Interface edits in an antibody Fv directed at the molybdopterin synthase sulfur carrier subunit

Target, the molybdopterin synthase sulfur carrier subunit from Gammaproteobacteria: MVEVLFFARIREQLGVDRLSLALPSAPINLQQFKQYLIENNDPSWAEVLLADNVVKAVNQEVVDDNHCLSEGDEIAFFPPVTGG

Starting Fv: VH: EVQLLESGGGLVQPGGSLRLSCAASGFTIGDYYLSWVRQAPGKGLEWVSSIENLTDRIYYADSVKGRFTISRDNSKNTLYLQMNSLRAEDTAVYYCARLAGPLSDDDGDNNVWGQGTTVTVSS VL: QAVLTQPASLSASPGASASLTCTLRSGISVGKKSIYWYQQKPGSPPQYLLRYKSDSKKQQGSGVPSRFSGSKDASANAGILLISGLQSEDEADYYCMINHLWDQVFGGGTKLTVL

Computed backbone of the complex, before any changes:
Amino acid sequence: MVEVLFFARIREQLGVDRLSLALPSAPINLQQFKQYLIENNDPSWAEVLLADNVVKAVNQEVVDDNHCLSEGDEIAFFPPVTGG
Amino acid sequence: EVQLLESGGGLVQPGGSLRLSCAASGFTIGDYYLSWVRQAPGKGLEWVSSIENLTDRIYYADSVKGRFTISRDNSKNTLYLQMNSLRAEDTAVYYCARLAGPLSDDDGDNNVWGQGTTVTVSS
Amino acid sequence: QAVLTQPASLSASPGASASLTCTLRSGISVGKKSIYWYQQKPGSPPQYLLRYKSDSKKQQGSGVPSRFSGSKDASANAGILLISGLQSEDEADYYCMINHLWDQVFGGGTKLTVL
């Protein structure tokens, strides 16, 4: 199982703050996983999750879309840092 | 030189309210991940709330969500915890702490604790 | 199910070693977490000891003796605080902490007695 967390504007736009689900395949990277989330929820999620300015973190480390996922990962989506 | 000093604790009836303050010195409060952590008499440490420097995100423990509000005032270099609808189980020493947050770089400038302020919720 | 479990107490002799465990709940991998350790003496706030994620990602707290060290036991899904050369001043409560699902979570604490 992986845990997926949505913060701030992203949580508000999706209407969901957290999901717990099995990875659909192995290997799978974050780009493929975002597509899976879009396909298995609402098409409107594409505009939110695929935006250029969405920050992604896996196990509390900022990553890019090529990052490979594994069981037990914590995946977070949030808007970019807007200053201190 | 780096210090945190809590104040505002006291005795309050169930259902009452208190506002805790945490004055910071030796650093700029807005640059750091900051937490409130409490310890009931004879018990262990329990995280209460945090405010993140990077995203200004606020986090609450489930036990306080909807009742407590964390905030900071950068002009006074002070962190606050507004506690409403207080219950007997909220009785504790409340610590203000500069702890490592989820996105911390592990650079060693974290982990500062105040001396604590005591909140007693009793009829 | 508690997220972190620590034994309530542990005793060890002066000069010996104590191994304090912090076990993560099933479904949370210790390998994916930085484990933070704190010492608390009666009447005082907690004090930071160290953090450990891996041998390349660890940090000793300022002024903390090198006889304090962190590690992990993957088979037990646990973080470990090792205190070697135990001294009477090491008698204290010890807490582990992790960031989990972006919340901070403390273990229940271990009272270490040196006798």
């Amino acid at each position: 199982m992986v845990e997926v967390l949505f913060f701030a504007r992203i949580r508000e736009q999706l209407g969901v703050d957290r999901l717990s689900l099995a990875l659909p395949s192995a290997p799978i990277n974050l780009q493929q996983f975002k597509q899976y989330l879009i396909e298995n929820n609402d098409p409107s999620w594409a505009e939110v999750l695929l935006a250029d300015n969405v920050v992604k973190a896996v196990n509390q480390e900022v990553v890019d879309d090529n990052h490979c996922l594994s069981e037990g990962d914590e995946i977070a989506f949030f808007p970019p840092v807007t200053g201190g | 030189e780096v210090q945190l000093l809590e104040s505002g604790g006291g005795l309050v009836q169930p259902g009452g309210s208190l506002r805790l303050s945490c004055a910071a010195s030796g650093f700029t409060i807005g640059d750091y991940y900051l937490s409130w952590v409490r310890q009931a008499p004879g018990k262990g440490l329990e995280w209460v709330s945090s405010i993140e420097n990077l995203t200004d995100r606020i986090y609450y423990a489930d036990s306080v969500k909807g009742r407590f509000t964390i905030s900071r005032d950068n002009s006074k270099n002070t962190l606050y915890l507004q506690m409403n609808s207080l219950r007997a189980e909220d009785t504790a020493v409340y610590y203000c702490a500069r702890l490592a947050g989820p996105l911390s770089d592990d650079d060693g400038d974290n982990n500062v604790w105040g001396q604590g302020t005591t909140v007693t919720v009793s009829s | 199910q508690a997220v972190l479990t620590q034994p309530a107490s542990l005793s060890a002799s002066p000069g010996a070693s104590a191994s304090l465990t912090c076990t993560l709940r099933s479904g949370i991998s210790v390998g994916k977490k930085s484990i933070y350790w704190y010492q608390q003496k009666p009447g005082s706030p907690p004090q930071y000891l160290l953090r450990y994620k891996s041998d390349s990602k660890k940090q000793q707290g300022s002024g903390v003796p090198s006889r304090f060290s962190g590690s992990k036991d993957a088979s037990a899904n646990a973080g470990i605080l090792l205190i070697s050369g135990l001294q009477s001043e090491d008698e204290a409560d010890y807490y582990c902490m992790i960031n989990h699902l972006w919340d901070q979570v403390f273990g229940g604490g271990t009272k270490l007695t040196v006798l």

All structures were computed, and every statement about binding rests on prediction rather than measurement. Residues were numbered sequentially along each chain, not by an antibody convention.

The target site combined hydrophobic strand residues (Leu5, Phe7, Phe78) with a helical Arg11, loops around Gln60 and Asp73, and the acidic strand residue Glu74. In the starting model, the heavy-chain loops lay against target Phe7, Gln60, Phe78 and Val81, while the light-chain loops reached from Leu5 and Phe7 to the acidic stretch. Each candidate was built from, and compared with, the best design so far, termed the incumbent.

1. With heavy-chain D56H, predicted affinity trailed that of the incumbent. This CDR-H2 aspartate had no stable contact with the target, and the variant could not be placed reliably, so the contacts did not explain the result.

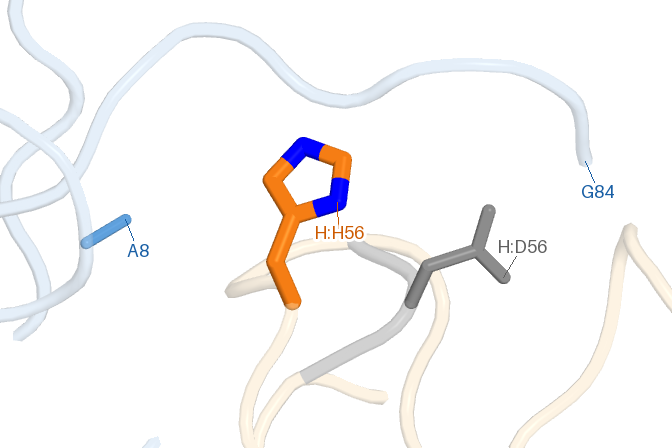
Heavy-chain D56H near target Ala8 and Gly84, with the old side chain gray, the new one orange and target residues blue. Here and below, any dashes link polar atoms that lie close in one sampled model; some don't hold up in repeat predictions, and the text doesn't count them.

2. Due to light-chain K57L and L101Y, the modelled interaction was undermined. Light-chain Lys57 in CDR-L2 had only grazed target Glu61, whereas light-chain Leu101 in CDR-L3 had rested on Glu3 and Glu74, with a backbone hydrogen bond to the latter. The variant's pose was uncertain, and neither edit could be singled out.

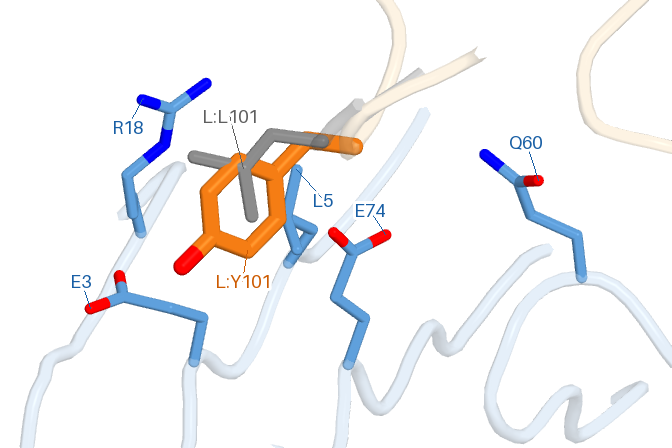
Light-chain L101Y, laid onto the earlier pose, with target Glu3, Leu5, Arg18, Gln60 and Glu74.

3. Applied to the incumbent, heavy-chain R57F and light-chain K32G were predicted to disfavor binding. Heavy-chain Arg57 in CDR-H2 had lain against target Phe7, near the like-charged Arg11. Light-chain Lys32 in CDR-L1 had contacted target Asn59 and Gly72, hydrogen-bonded to Ser70 and formed a salt bridge with Asp73. No dependable pose emerged, but losing the lysine side chain may have masked any effect of the phenylalanine.

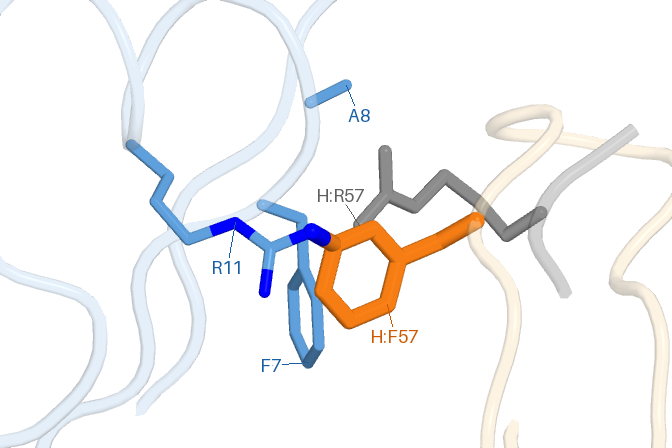
Heavy-chain R57F with target Phe7, Ala8 and Arg11.

4. In the case of light-chain K32R, predicted binding suffered, and the model did not settle on a clear pose. Arginine kept the positive charge, which suggested that the target loop from Ser70 to Asp73 also needed lysine's shape, with its compact amino tip.

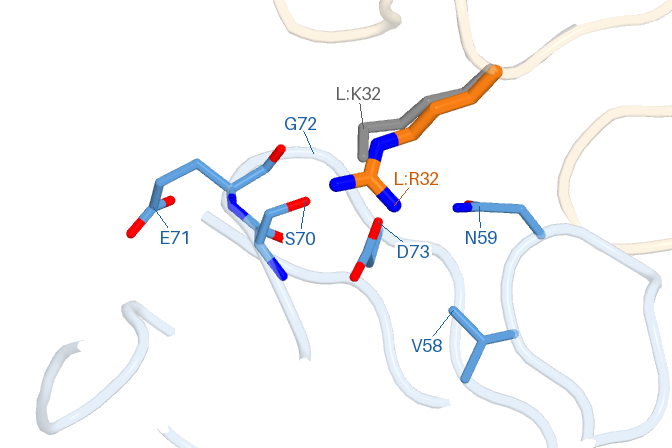
Light-chain K32R, laid onto the earlier pose, with target Asn59 and Ser70 to Asp73.

5. The predicted affinity conferred by heavy-chain R57D far exceeded that of the incumbent. Aspartate gave up the contact with target Phe7 but formed a salt bridge with Arg11, sat against Ala8 and hydrogen-bonded to its backbone. Turning repulsion into attraction probably drove the gain. In CDR-H3, heavy-chain Leu103 traded target Gln60 for Phe7, and heavy-chain Asp105 paired backbones with Gln60, though close to the acidic Glu61. The edit was carried forward.

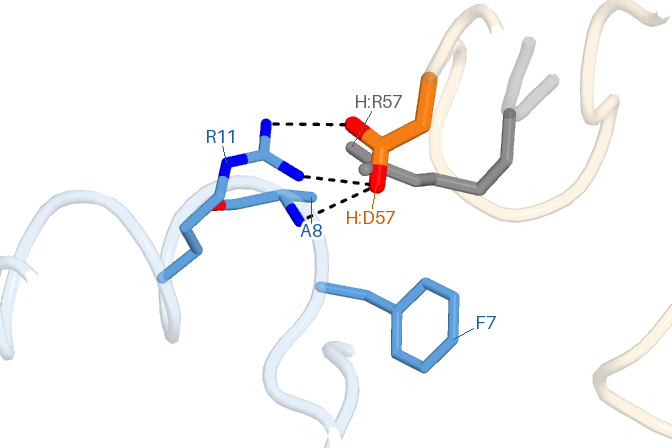
Heavy-chain R57D with target Phe7, Ala8 and Arg11.

6. Due to light-chain K32P, the computed interaction was severely undermined. The variant lacked a reliable pose, but proline could supply neither the salt bridge to target Asp73 nor the hydrogen bond to Ser70. It may also have distorted CDR-L1.

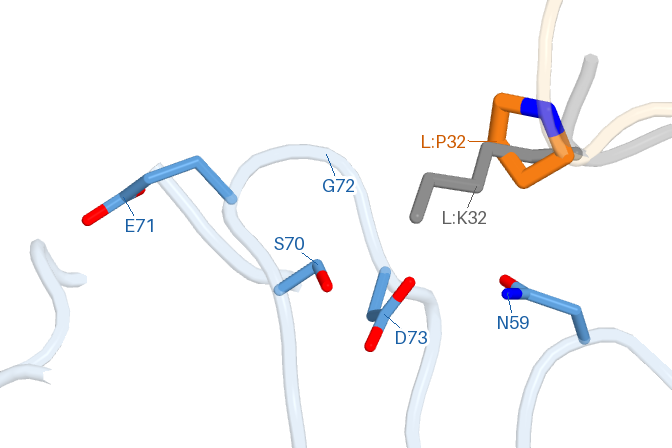
Light-chain K32P with target Asn59 and Ser70 to Asp73.

7. Applied to the incumbent, heavy-chain S104V and light-chain W102P favored predicted binding. In CDR-H3, serine had only brushed target Gln60, while valine made a hydrophobic contact with Val62. In CDR-L3, proline kept little of tryptophan's packing against target Leu5, Phe7, Asp17 and Arg18. Light-chain Leu101 exchanged target Glu3 for Phe7, and light-chain His100 lost its hydrogen bond to Glu74. The new packing may have outweighed these losses, although neither edit was tested alone. Both were retained.

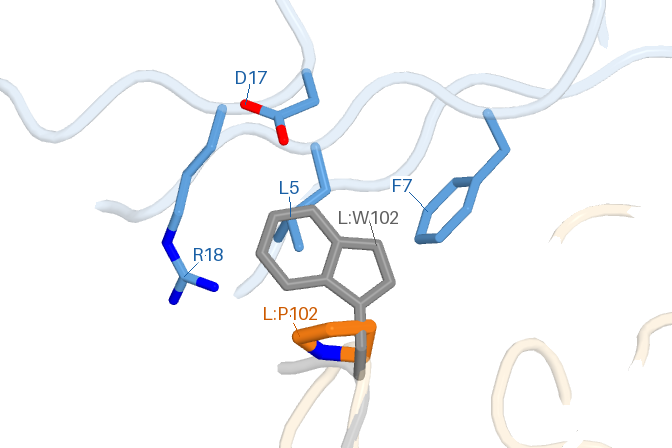
Light-chain W102P with target Leu5, Phe7, Asp17 and Arg18.

8. As for light-chain N99D and L101G, predicted binding suffered. The new CDR-L3 aspartate hydrogen-bonded to target Gln60, against which asparagine had packed. Glycine kept the backbone bond to target Glu74 but lost the one to Arg18, along with leucine's packing on Leu5, Phe7 and Glu74. Heavy-chain Val104 also left target Val62. The added polar contact apparently did not repay the lost packing.

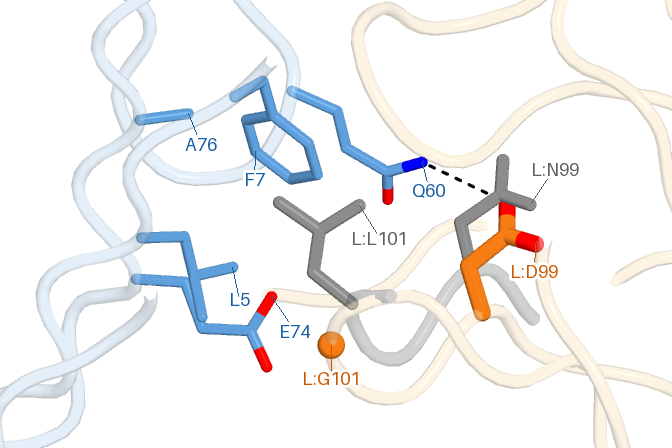
Light-chain N99D and L101G with target Leu5, Phe7, Gln60, Glu74 and Ala76.

9. The affinity expected from heavy-chain L103Q and light-chain K32Q fell far below that of the incumbent. The heavy-chain glutamine still lay against target Phe7 and Phe78, but placed a polar amide on an aromatic surface. The light-chain glutamine reduced the Asp73 salt bridge to a hydrogen bond and lost the bond to Ser70. Either change could have been costly, even though most contacts persisted.

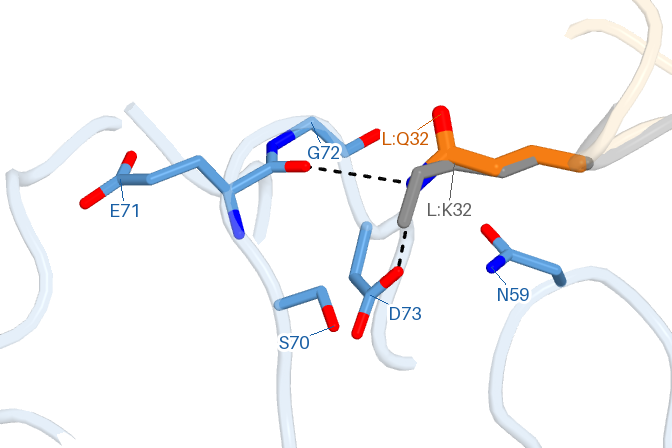
Light-chain K32Q with target Asn59 and Ser70 to Asp73.

10. Due to heavy-chain L103Q and D105Q, the modelled interaction was greatly weakened. Heavy-chain Gln105 preserved the contacts with target Gln60 and removed the like charge near Glu61, while heavy-chain Gln103 again faced Phe7 and Phe78. Light-chain Leu101 lost its Phe7 packing and its backbone bond to Glu74. Being shared with the previous candidate, L103Q was the likelier cause, but it was never isolated.

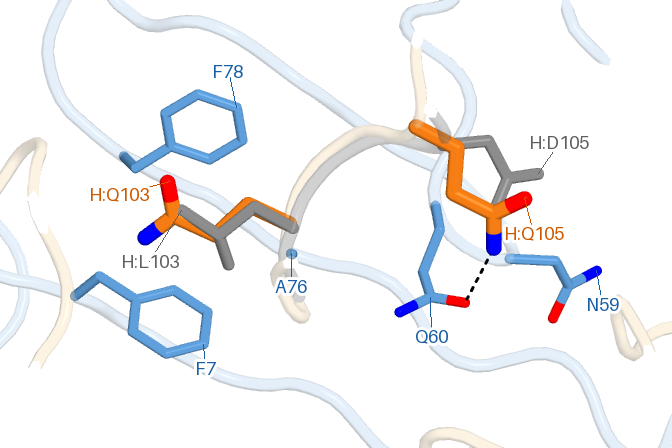
Heavy-chain L103Q and D105Q with target Phe7, Asn59, Gln60, Ala76 and Phe78.

11. Applied to the incumbent, heavy-chain L54Y and light-chain P102F were predicted to favor binding. The CDR-H2 tyrosine rested on target Val81, as leucine had. Phenylalanine covered target Leu5, Phe7 and Asp17, a patch that proline had scarcely reached. Light-chain His100 and Leu101 regained their contacts with target Glu74 and Glu3, respectively, while heavy-chain Val104 lost Val62. Restored aromatic packing was a plausible explanation, though the credit could not be divided. Both edits were kept.

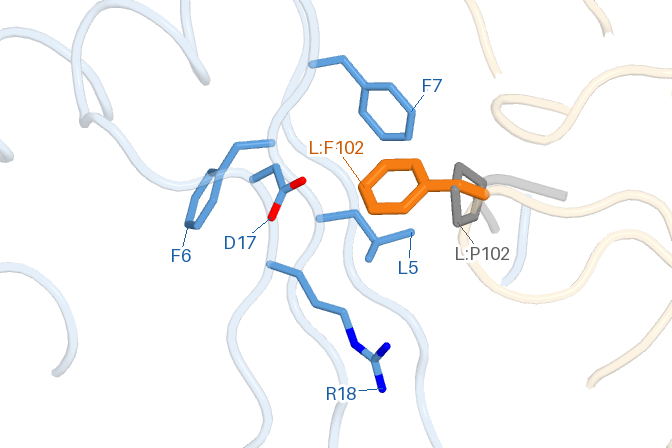
Light-chain P102F with target Leu5, Phe6, Phe7, Asp17 and Arg18.

12. With heavy-chain D109P and light-chain H100T, computed binding suffered. Heavy-chain position 109 in CDR-H3 had no consistent target contact before or after, and threonine kept histidine's hydrogen bond to target Glu74. The contacts left the decline unexplained.

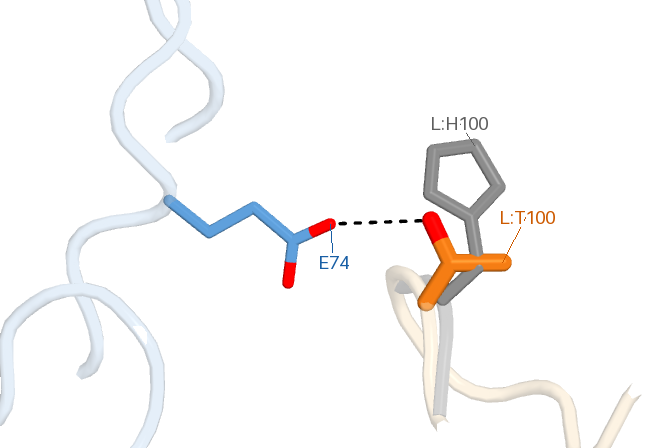
Light-chain H100T with target Glu74.

13. The predicted affinity conferred by heavy-chain D57G trailed that of the incumbent. Glycine lost the packing and hydrogen bond at target Ala8 and only skimmed Arg11. This single edit implied that aspartate contributed through its own contacts, beyond relieving the original arginine's repulsion.

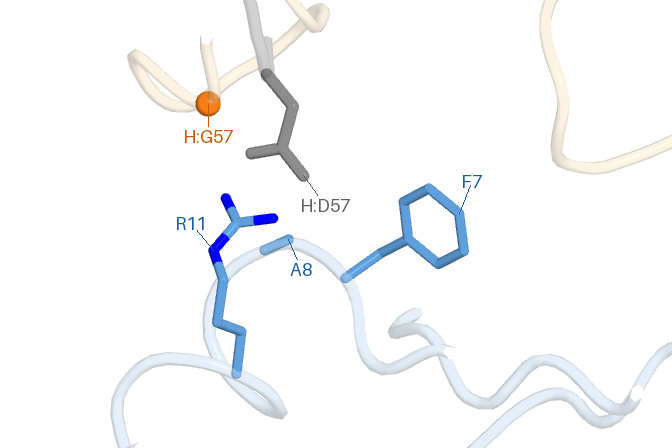
Heavy-chain D57G with target Phe7, Ala8 and Arg11.

14. Due to heavy-chain D57M and light-chain L101W, the predicted interaction was sharply undermined. Methionine touched target Ala8 but made neither the hydrogen bond nor the Arg11 salt bridge. Tryptophan spread across target Leu5, Phe7, Ala57, Gln60, Glu74 and Ala76. The pose shifted, and heavy-chain Thr55, Tyr59 and Pro102 lost contacts with target Ala8, Phe7 and Gln60, respectively. The wider light-chain footprint seemingly could not offset the heavy-chain losses.

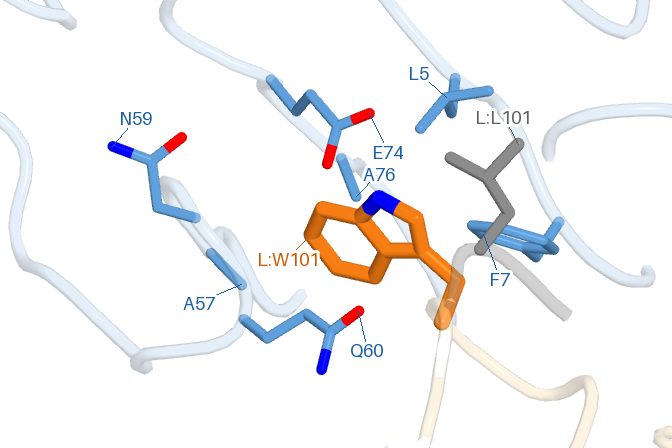
Light-chain L101W, with the old binder laid onto the new pose, near target Leu5, Phe7, Gln60 and Glu74.

15. Applied to the incumbent, heavy-chain D57V and light-chain L101H strongly disfavored modelled binding. Valine retained only the packing on target Ala8. Histidine lay against target Glu3, Leu5 and Arg18, hydrogen-bonded to Arg18 and kept the backbone bond to Glu74, but light-chain His100 lost its own bond to Glu74. The missing Arg11 salt bridge probably contributed, and the larger drop than with D57G hinted at a further cost from valine or histidine.

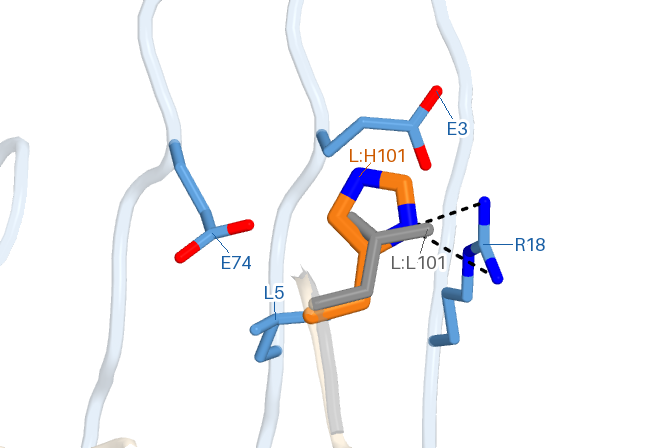
Light-chain L101H with target Glu3, Leu5, Arg18 and Glu74.

16. In the case of heavy-chain D105I and light-chain H100F, predicted binding suffered. Isoleucine kept the backbone pairing with target Gln60 and removed the negative charge near Glu61. Phenylalanine could not hydrogen-bond to target Glu74 and hardly reached it, a loss that may have outweighed any electrostatic relief.

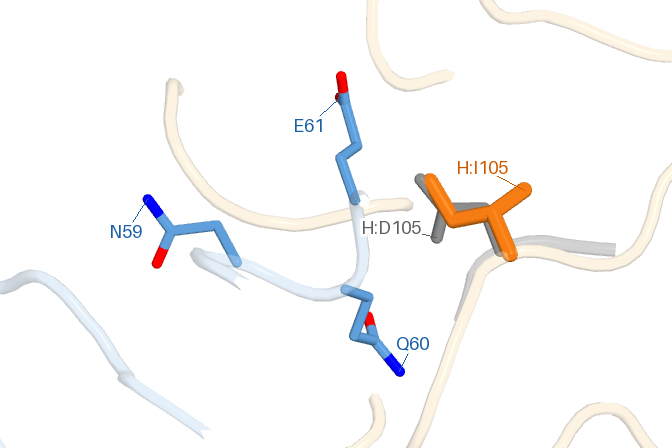
Heavy-chain D105I with target Asn59, Gln60 and Glu61.

Candidate 11 was the best design overall, with predicted binding far better than that of the start. It differed from the start by heavy-chain L54Y, R57D and S104V and light-chain W102F.

Final Fv: VH: EVQLLESGGGLVQPGGSLRLSCAASGFTIGDYYLSWVRQAPGKGLEWVSSIENYTDDIYYADSVKGRFTISRDNSKNTLYLQMNSLRAEDTAVYYCARLAGPLVDDDGDNNVWGQGTTVTVSS VL: QAVLTQPASLSASPGASASLTCTLRSGISVGKKSIYWYQQKPGSPPQYLLRYKSDSKKQQGSGVPSRFSGSKDASANAGILLISGLQSEDEADYYCMINHLFDQVFGGGTKLTVL

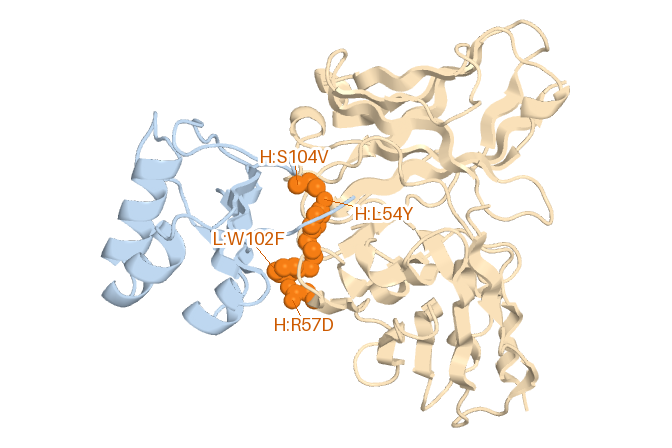
The whole final complex, with the target pale blue, the binder pale orange and side chains that differ from the start as orange spheres.

The predictions most clearly favored two charged anchors: aspartate at heavy-chain 57, facing target Arg11 and the Ala8 backbone, and lysine at light-chain 32, facing target Ser70 to Asp73. In the confidently modelled final interface, light-chain Lys33 also paired with target Glu74, and light-chain Lys53 and Lys57 with Glu61.

On the weaker evidence of paired edits, the predictions favored hydrophobic side chains over the target's strands: heavy-chain Leu103 on Phe7 and Phe78, light-chain Phe102 on Leu5 and Phe7, and light-chain Leu101 alongside. The preferred design also had heavy-chain Tyr54 on target Val81 and light-chain His100 hydrogen-bonded to Glu74. The changes to avoid were a positive or neutral residue at heavy-chain 57, replacement of light-chain Lys32 even by arginine, a polar amide at heavy-chain 103, and glycine or an aromatic ring at light-chain 101.